User: Which surface of the Sphingobacterium Knr4/Smi1-like domain-containing protein does this 67-residue minibinder cover?

Target: MLLELLQNKWKREGIKTFIPVRNNELISFQKTNNIVLPPDLIKYFNVLNGTGSEYTDTLYEFYALNKVKTINEEFENWKGIPNYRELLNIISSPGELYVFANYQFNLYVYAIRLYTELKKENEVYVFCGGDYKIIGNTFSKFLEEYINDSDLIRI

Starting binder: SRSKRRIADIVEENLEAFPEQTVEDVEDYIERIKGDEEFAEYANELIDVLRTENSIEALKEVLREWR

Modelled complex:
């Protein structure tokens, strides 16, 4: 199963413990942000919930739910390179984009578009400052590319 | 050391990605790396080079020695 592969990958890359999110925290997150989480993302937080504020050996840090916030909130005070302030001026509906991971001290940043209602698709982006692309249309598709170390997750 | 080589690779990748960045930009990036306990001491050394030499070229010489 995809999450078992992810967990094994992270263990091999130095992540020792996982602290899953409880269902009441997921409900609270959705209510506070007025969004609906897709089922695959819910399951991911219920099982793994990121990398525990650590970078993996390959320099990815995946955020626990309580640190997931919009690109507006992440980058409103950002200064320097990559120019993430520029991103906020060019991408549509930045308040819908929730940051869940970074690579190599924010060289790349990963976000998922979340909506006020359940959607079949939730686009996953990679950003490098004002440069961006869509990796896939679900969190699960992103995880497949990440586990396979696909070039699609890099700019 | 392994950590020394790793931070050198990290900083080199940033320099390659952003060849026109300023000394201040590079210093800011290394300041973010300093927040990681594995790299903190090495990041401080690189920051000292940048502050002393005010030169990305001097930084690159140190990175080459560390790799």
């Amino acid at each position: 199963m995809l999450l078992e592969l992810l967990q094994n990958k992270w263990k091999r890359e130095g992540i020792k413990t996982f602290i899953p999110v409880r269902n009441n925290e997921l409900i609270s997150f959705q209510k506070t942000n007025n969004i609906v989480l897709p089922p695959d993302l819910i399951k991911y937080f219920n099982v793994l919930n990121g990398t525990g504020s650590e970078y993996t050996d390959t320099l990815y840090e995946f955020y626990a739910l309580n640190k997931v916030k919009t690109i507006n909130e992440e980058f409103e005070n950002w200064k320097g390179i990559p120019n993430y302030r520029e991103l906020l001026n060019i991408i549509s509906s930045p308040g819908e984009l929730y940051v869940f991971a970074n690579y190599q001290f924010n060289l790349y940043v990963y976000a998922i578009r979340l909506y006020t209602e359940l959607k079949k698709e939730n686009e996953v982006y990679v950003f490098c400052g004002g440069d961006y692309k869509i990796i896939g249309n679900t969190f699960s598709k992103f995880l497949e590319e990440y586990i396979n170390d696909s070039d699609l997750i890099r700019i | 050391s392994r950590s020394k080589r790793r931070i050198a690779d990290i900083v080199e990748e940033n320099l390659e990605a952003f060849p026109e960045q300023t000394v201040e930009d590079v210093e800011d990036y290394i300041e973010r790396i300093k927040g990681d306990e594995e790299f903190a001491e090495y990041a401080n050394e690189l920051i000292d080079v940048l502050r002393t030499e005010n030169s990305i070229e001097a930084l690159k010489e140190v990175l080459r020695e560390w790799r």

Expert: It covers a patch of loops and strands, including the target's Trp78 to Pro82 loop and its Tyr103 to Leu107 stretch, where nonpolar side chains sit beside exposed backbone. All structures and binding outcomes here are computed predictions, not measurements.

User: Would replacing the starting binder with Glu13Ser/Arg32Tyr improve our hit?

Expert: No, the prediction is a lateral change. In helix 1, Ser13 keeps the hydrogen bond to target Gln104 but loses target Tyr103 and Leu107. In helix 2, Tyr32 trades a bond to the target's Ile81 backbone for contacts with its Phe105 and Asn106, perhaps compensating. The start remains the incumbent.

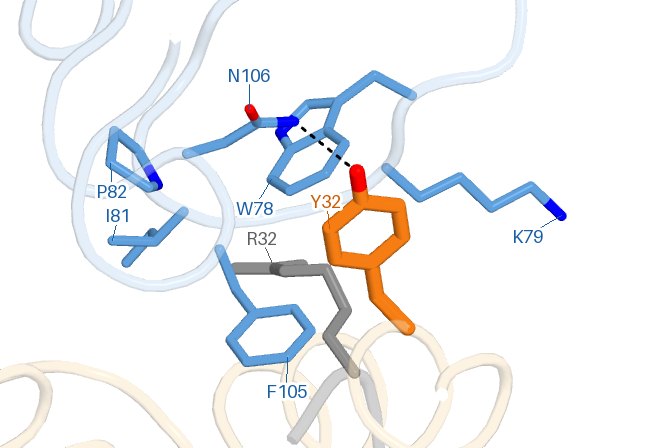
Arg32Tyr near target Trp78, Ile81, Phe105 and Asn106, with the old side chain gray, the new orange and target residues blue. Only one of the repeated predictions is pictured each time, with dashes for its possible hydrogen bonds; the text follows the consensus of the predictions, so the two can differ.

User: Should Ile10Gln/Phe18Met be considered a gain-of-binding candidate?

Expert: No, predicted binding falls sharply. The binder's Ile10 normally rests against target Leu59, Gln104 and Phe105, and its loop residue Phe18 against target Ile81, Pro82, Leu107 and Cys128. Disturbing these largely nonpolar contacts may be responsible, but the candidate cannot be placed reliably.

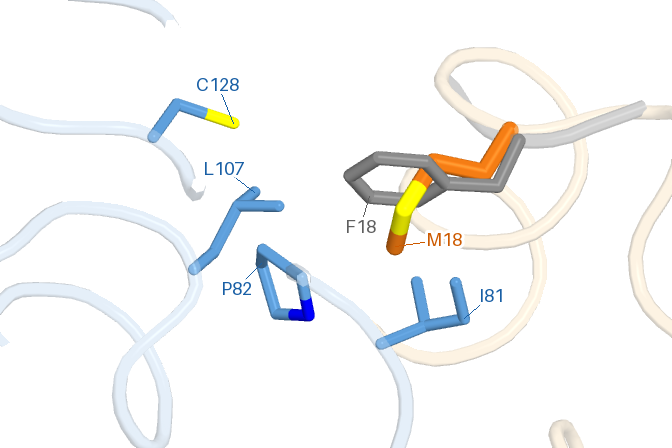
Phe18Met, overlaid on the incumbent's pose, beside target Ile81, Pro82, Leu107 and Cys128.

User: Say whether Phe18Tyr raises binding.

Expert: It doesn't; it greatly lowers modelled binding. The ring still meets target Ile81, Pro82 and Leu107 but loses Cys128, suggesting that this hydrophobic pocket accommodates a hydroxyl poorly.

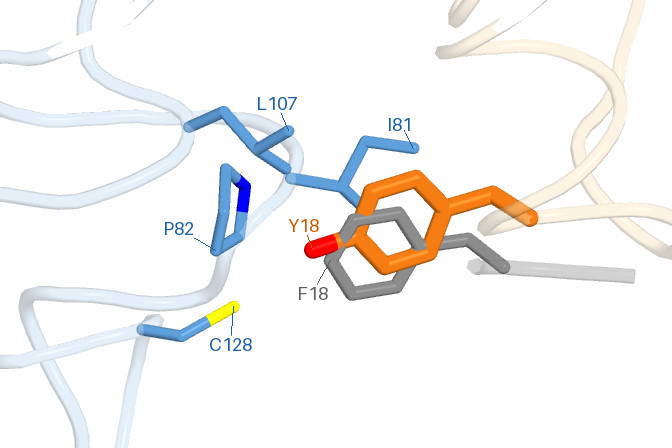
Phe18Tyr among target Ile81, Pro82, Leu107 and Cys128.

User: I'm deciding whether to order Phe39Trp. Does it bind better or worse than the incumbent?

Expert: Worse; expected binding drops. Either ring in helix 3 contacts target Phe105, but binder Ile10 loses its contact with that residue and its backbone bond to target Gln104. The larger indole may shift the neighboring packing.

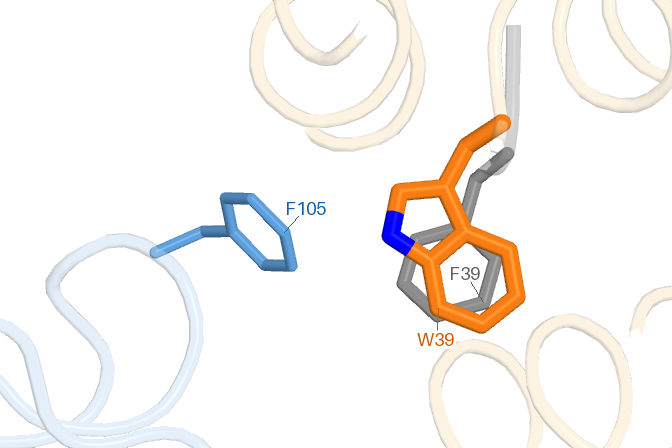
Phe39Trp beside target Phe105.

User: Tell me whether Glu13Arg/Tyr29Phe leaves binding better or worse.

Expert: Worse, as predicted. Arg13 only grazes target Tyr103 and Gln104, which glutamate hydrogen-bonds. In helix 2, Phe29 lacks the hydroxyl that bonds to the target's Gln104 backbone. Either loss could matter.

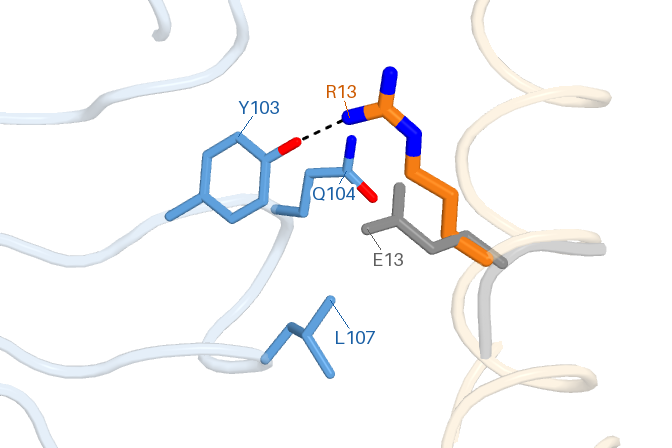
Glu13Arg near target Tyr103, Gln104 and Leu107.

User: Does Arg6Ala/Glu13His raise, lower or preserve binding?

Expert: It lowers computed binding. Ala6 in helix 1 gives up arginine's bond to the target's Asp57 backbone, while His13 keeps target Gln104 and Leu107 but loses Tyr103. This candidate cannot separate their effects.

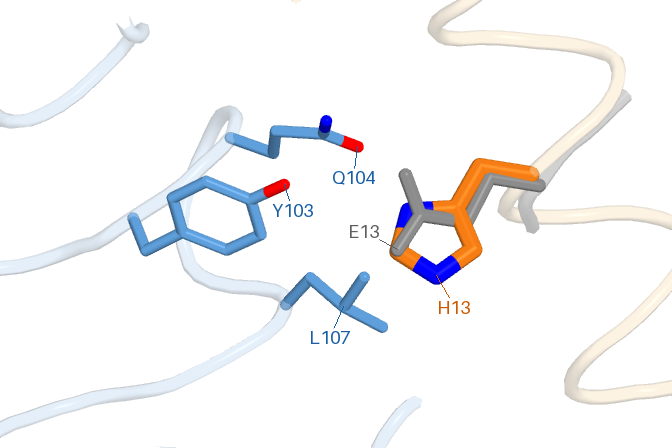
Glu13His near target Tyr103, Gln104 and Leu107.

User: Would Phe18Gln/Ile33Thr improve on the incumbent?

Expert: No, it is a large predicted setback, with no dependable bound structure. Both swaps add polarity where the incumbent meets nonpolar surface: the target's Cys128 pocket for binder Phe18, and target Phe105 for Ile33 in helix 2. That mismatch is a plausible cause.

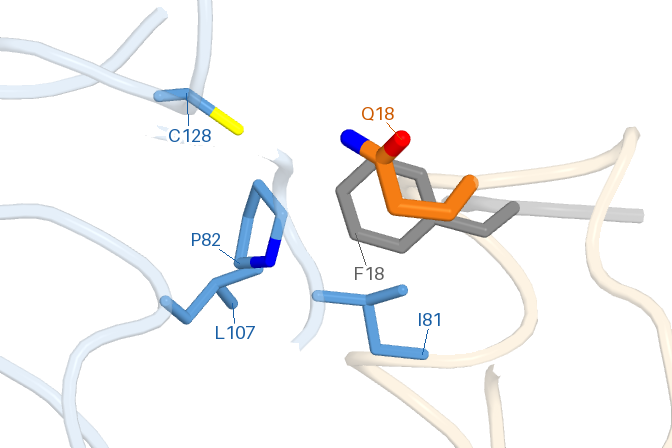
Phe18Gln with target Ile81, Pro82, Leu107 and Cys128.

User: Does Asp25Met count as a gain-of-binding swap?

Expert: No, it is modelled to lose binding. Both side chains lie against target Ile81 from helix 2, so the contacts leave the decline unexplained.

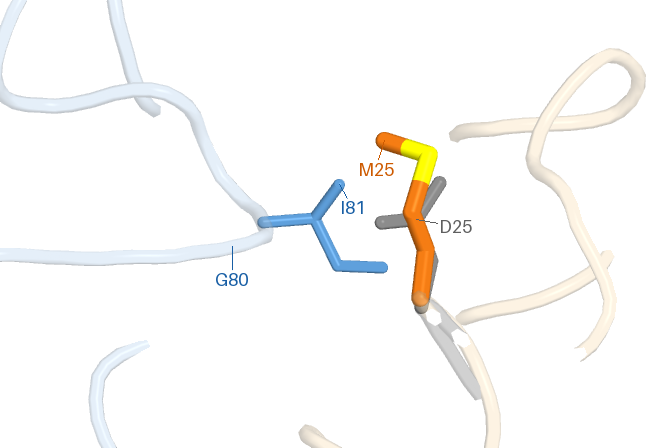
Asp25Met beside target Gly80 and Ile81.

User: Say whether Arg2Tyr/Gln21Asn raises binding.

Expert: It doesn't; it lowers predicted binding. Tyr2 loses arginine's glancing contact with target Asp57, while Asn21 in the binder's loop settles against target Ile81. Losing a positive charge near aspartate might outweigh that packing.

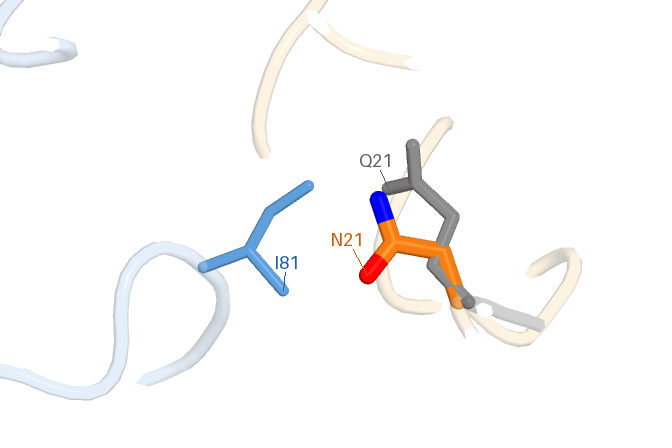
Gln21Asn beside target Ile81.

User: Before I order Ile10Leu/Glu13Leu/Arg32Tyr/Asp36Trp, does it bind better or worse?

Expert: Far worse by prediction, and its placement is uncertain. The swaps remove the binder's Glu13 and Arg32 side chains, both hydrogen-bonded to the target, and reshape positions 10 and 36 against target Phe105. No single swap can be blamed.

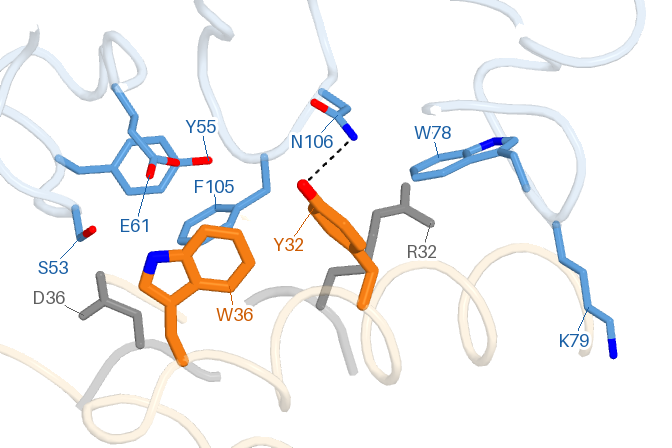
Arg32Tyr/Asp36Trp with target Tyr55, Trp78, Phe105 and Asn106.

User: Does Glu13Ala/Asp25Ser/Tyr29Leu/Ile33Val leave binding better or worse?

Expert: Worse, the predictions say. Ala13 and Leu29 lose their predecessors' hydrogen bonds to target Gln104, and Ser25 only brushes target Gly80 and Ile81. Val33 still meets target Phe105. Gains elsewhere, including a salt bridge from binder Arg2 to target Asp57, apparently fail to compensate.

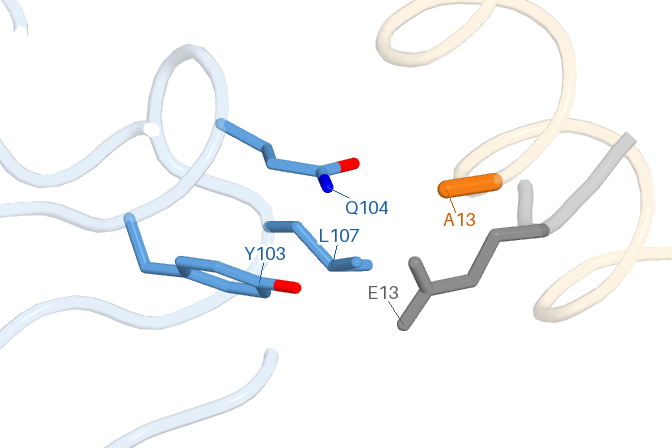
Glu13Ala near target Tyr103, Gln104 and Leu107.

User: Indicate whether Gln21Glu/Tyr29Met/Arg32His/Asp36Gly raises, lowers or preserves binding.

Expert: It lowers expected binding steeply, and no trustworthy arrangement emerges. The incumbent's Tyr29 and Arg32 bond to the target backbone at Gln104 and Ile81, and its Asp36 touches target Phe105. Replacing them together may remove too much support.

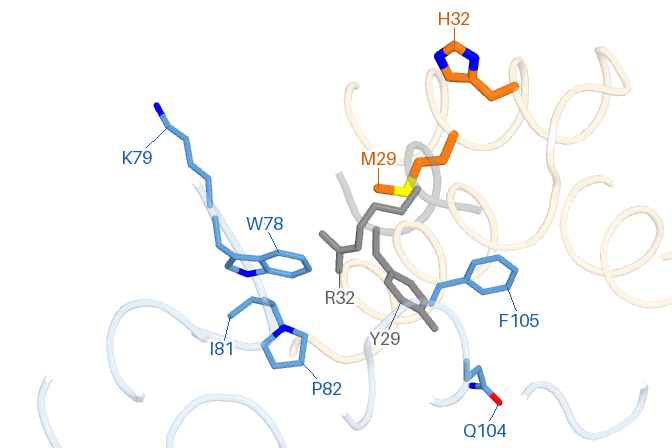
Arg32His/Tyr29Met, overlaid on the incumbent's pose, near target Trp78, Ile81, Gln104 and Phe105.

User: Would moving to Arg2Val/Glu13Asp/Gln21Phe/Tyr29Arg improve our hit?

Expert: No, it is a computed setback. Phe21 and Arg29 contact target Ile81, and Arg29 bonds to the target's Gln104 and Phe105 backbone. However, Val2 has no stable partner, the shorter Asp13 scarcely reaches target Gln104, and binder Ile10 and Arg32 lose hydrogen bonds. The losses seem to dominate.

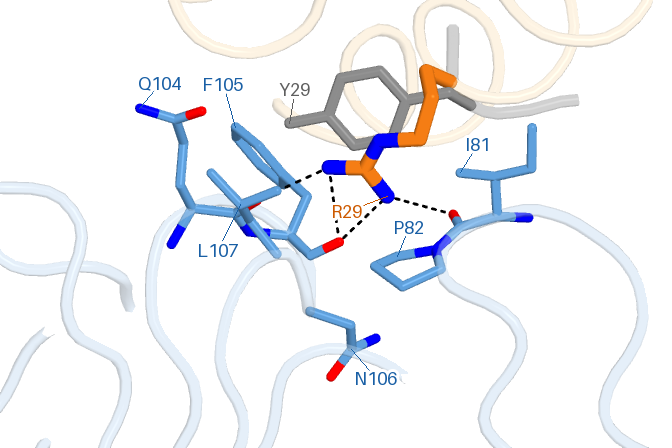
Tyr29Arg near target Ile81, Gln104 and Phe105.

User: Is Ile10Leu/Glu13Leu/Tyr29Met/Ile33Leu a gain-of-binding candidate?

Expert: No, it loses heavily in predicted binding and cannot be positioned with confidence. Leu13 and Met29 cannot reproduce the hydrogen bonds to target Gln104, while Leu10 and Leu33 alter the branching beside target Phe105. Hydrophobicity alone appears insufficient.

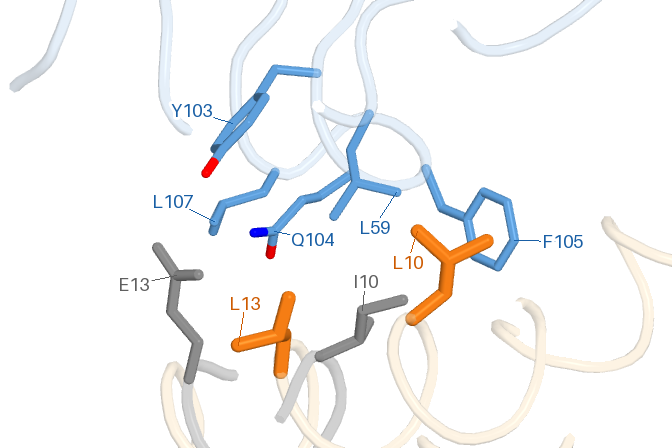
Ile10Leu/Glu13Leu with target Leu59, Tyr103, Gln104, Phe105 and Leu107.

User: Say whether Ala17Lys raises binding.

Expert: It does in the prediction, and this candidate becomes the incumbent. Alanine at the end of helix 1 makes no lasting contact. Lysine lies along target Tyr108 and hydrogen-bonds to it and to the target's Ile155 backbone, so its length and amino tip probably help by extending the interface. Binder Arg2 also gains a salt bridge to target Asp57, and binder Arg32 a bond to the target's Phe105 backbone.

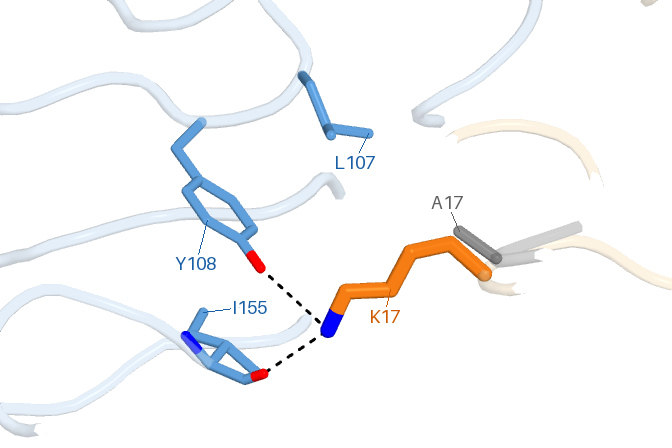
Ala17Lys near target Leu107, Tyr108 and Ile155.

User: I'm considering ordering Ile33Val/Asp36Asn on top of Lys17. Is it better or worse?

Expert: Better; modelled binding improves, and both swaps carry forward. The smaller Val33 and the uncharged loop residue Asn36 contact target Phe105 just as their predecessors do. Less bulk or charge may suit that ring, but the contacts don't explain the gain.

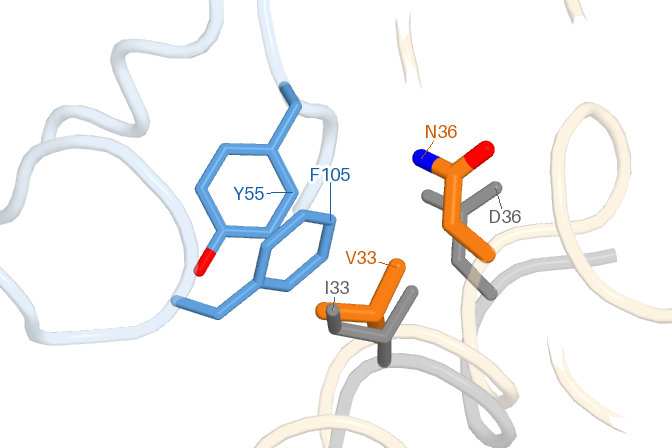
Ile33Val/Asp36Asn near target Tyr55 and Phe105.

User: Tell me whether Ile10Val/Glu13His/Asn14Ala/Arg67Gln leaves binding better or worse than this incumbent's.

Expert: Better, by prediction, so these swaps are kept. Val10 retains packing with target Gln104 and Phe105, though it loses target Leu59 and its backbone hydrogen bond. His13 holds target Gln104 and Leu107, Ala14 skims target Ile81 and Leu107, and Gln67 has no consistent contact. Helix 2 makes new contacts along target Lys79, Gly80 and Ile81, suggesting a resettled fit. His13 also appears in a losing candidate, and no swap earns the credit alone.

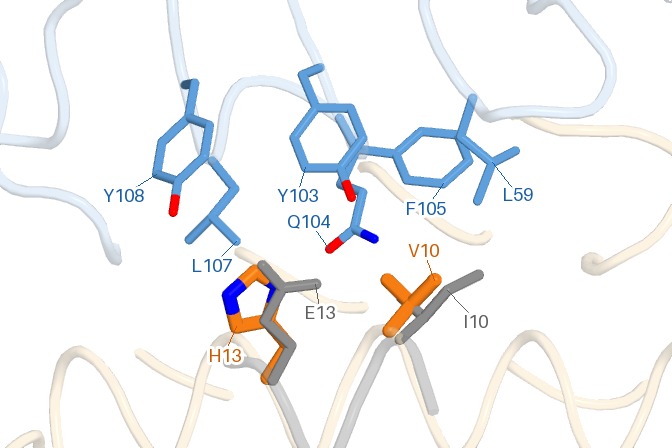
Ile10Val/Glu13His near target Leu59, Gln104, Phe105 and Leu107.

User: Which design is best overall, and what does this target want?

Expert: The best carries Ile10Val/Glu13His/Asn14Ala/Ala17Lys/Ile33Val/Asp36Asn/Arg67Gln and is predicted to bind far better than the start.

Its sequence: SRSKRRIADVVEHALEKFPEQTVEDVEDYIERVKGNEEFAEYANELIDVLRTENSIEALKEVLREWQ

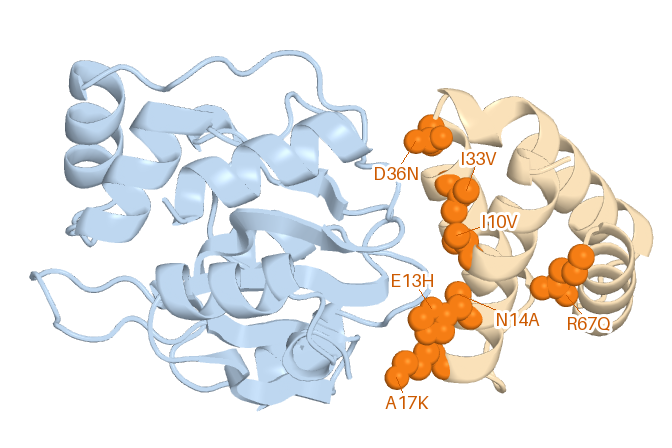
The whole final complex, with the target pale blue, the binder pale orange and side chains that differ from the start as orange spheres.

The predictions favor binder Phe18 in the pocket formed by target Ile81, Pro82, Leu107 and Cys128. Around target Phe105, they favor the binder's compact Val10 and Val33, neutral Asn36 and aromatic Phe39.

They also favor polar groups with enough reach: binder His13 and Tyr29 for target Gln104, binder Lys17 for target Tyr108 and Ile155, binder Arg32 for the target's loop backbone, and binder Arg2 and Arg6 for target Asp57. Except for Lys17, these polar preferences rest on contacts and combined swaps.

The predictions disfavor tyrosine at binder position 18, tryptophan at 39 and methionine at 25. Every candidate replacing binder Phe18 or Tyr29 also fares worse, so the favored approach keeps both and avoids trading the interface's hydrogen bonds for nonpolar bulk.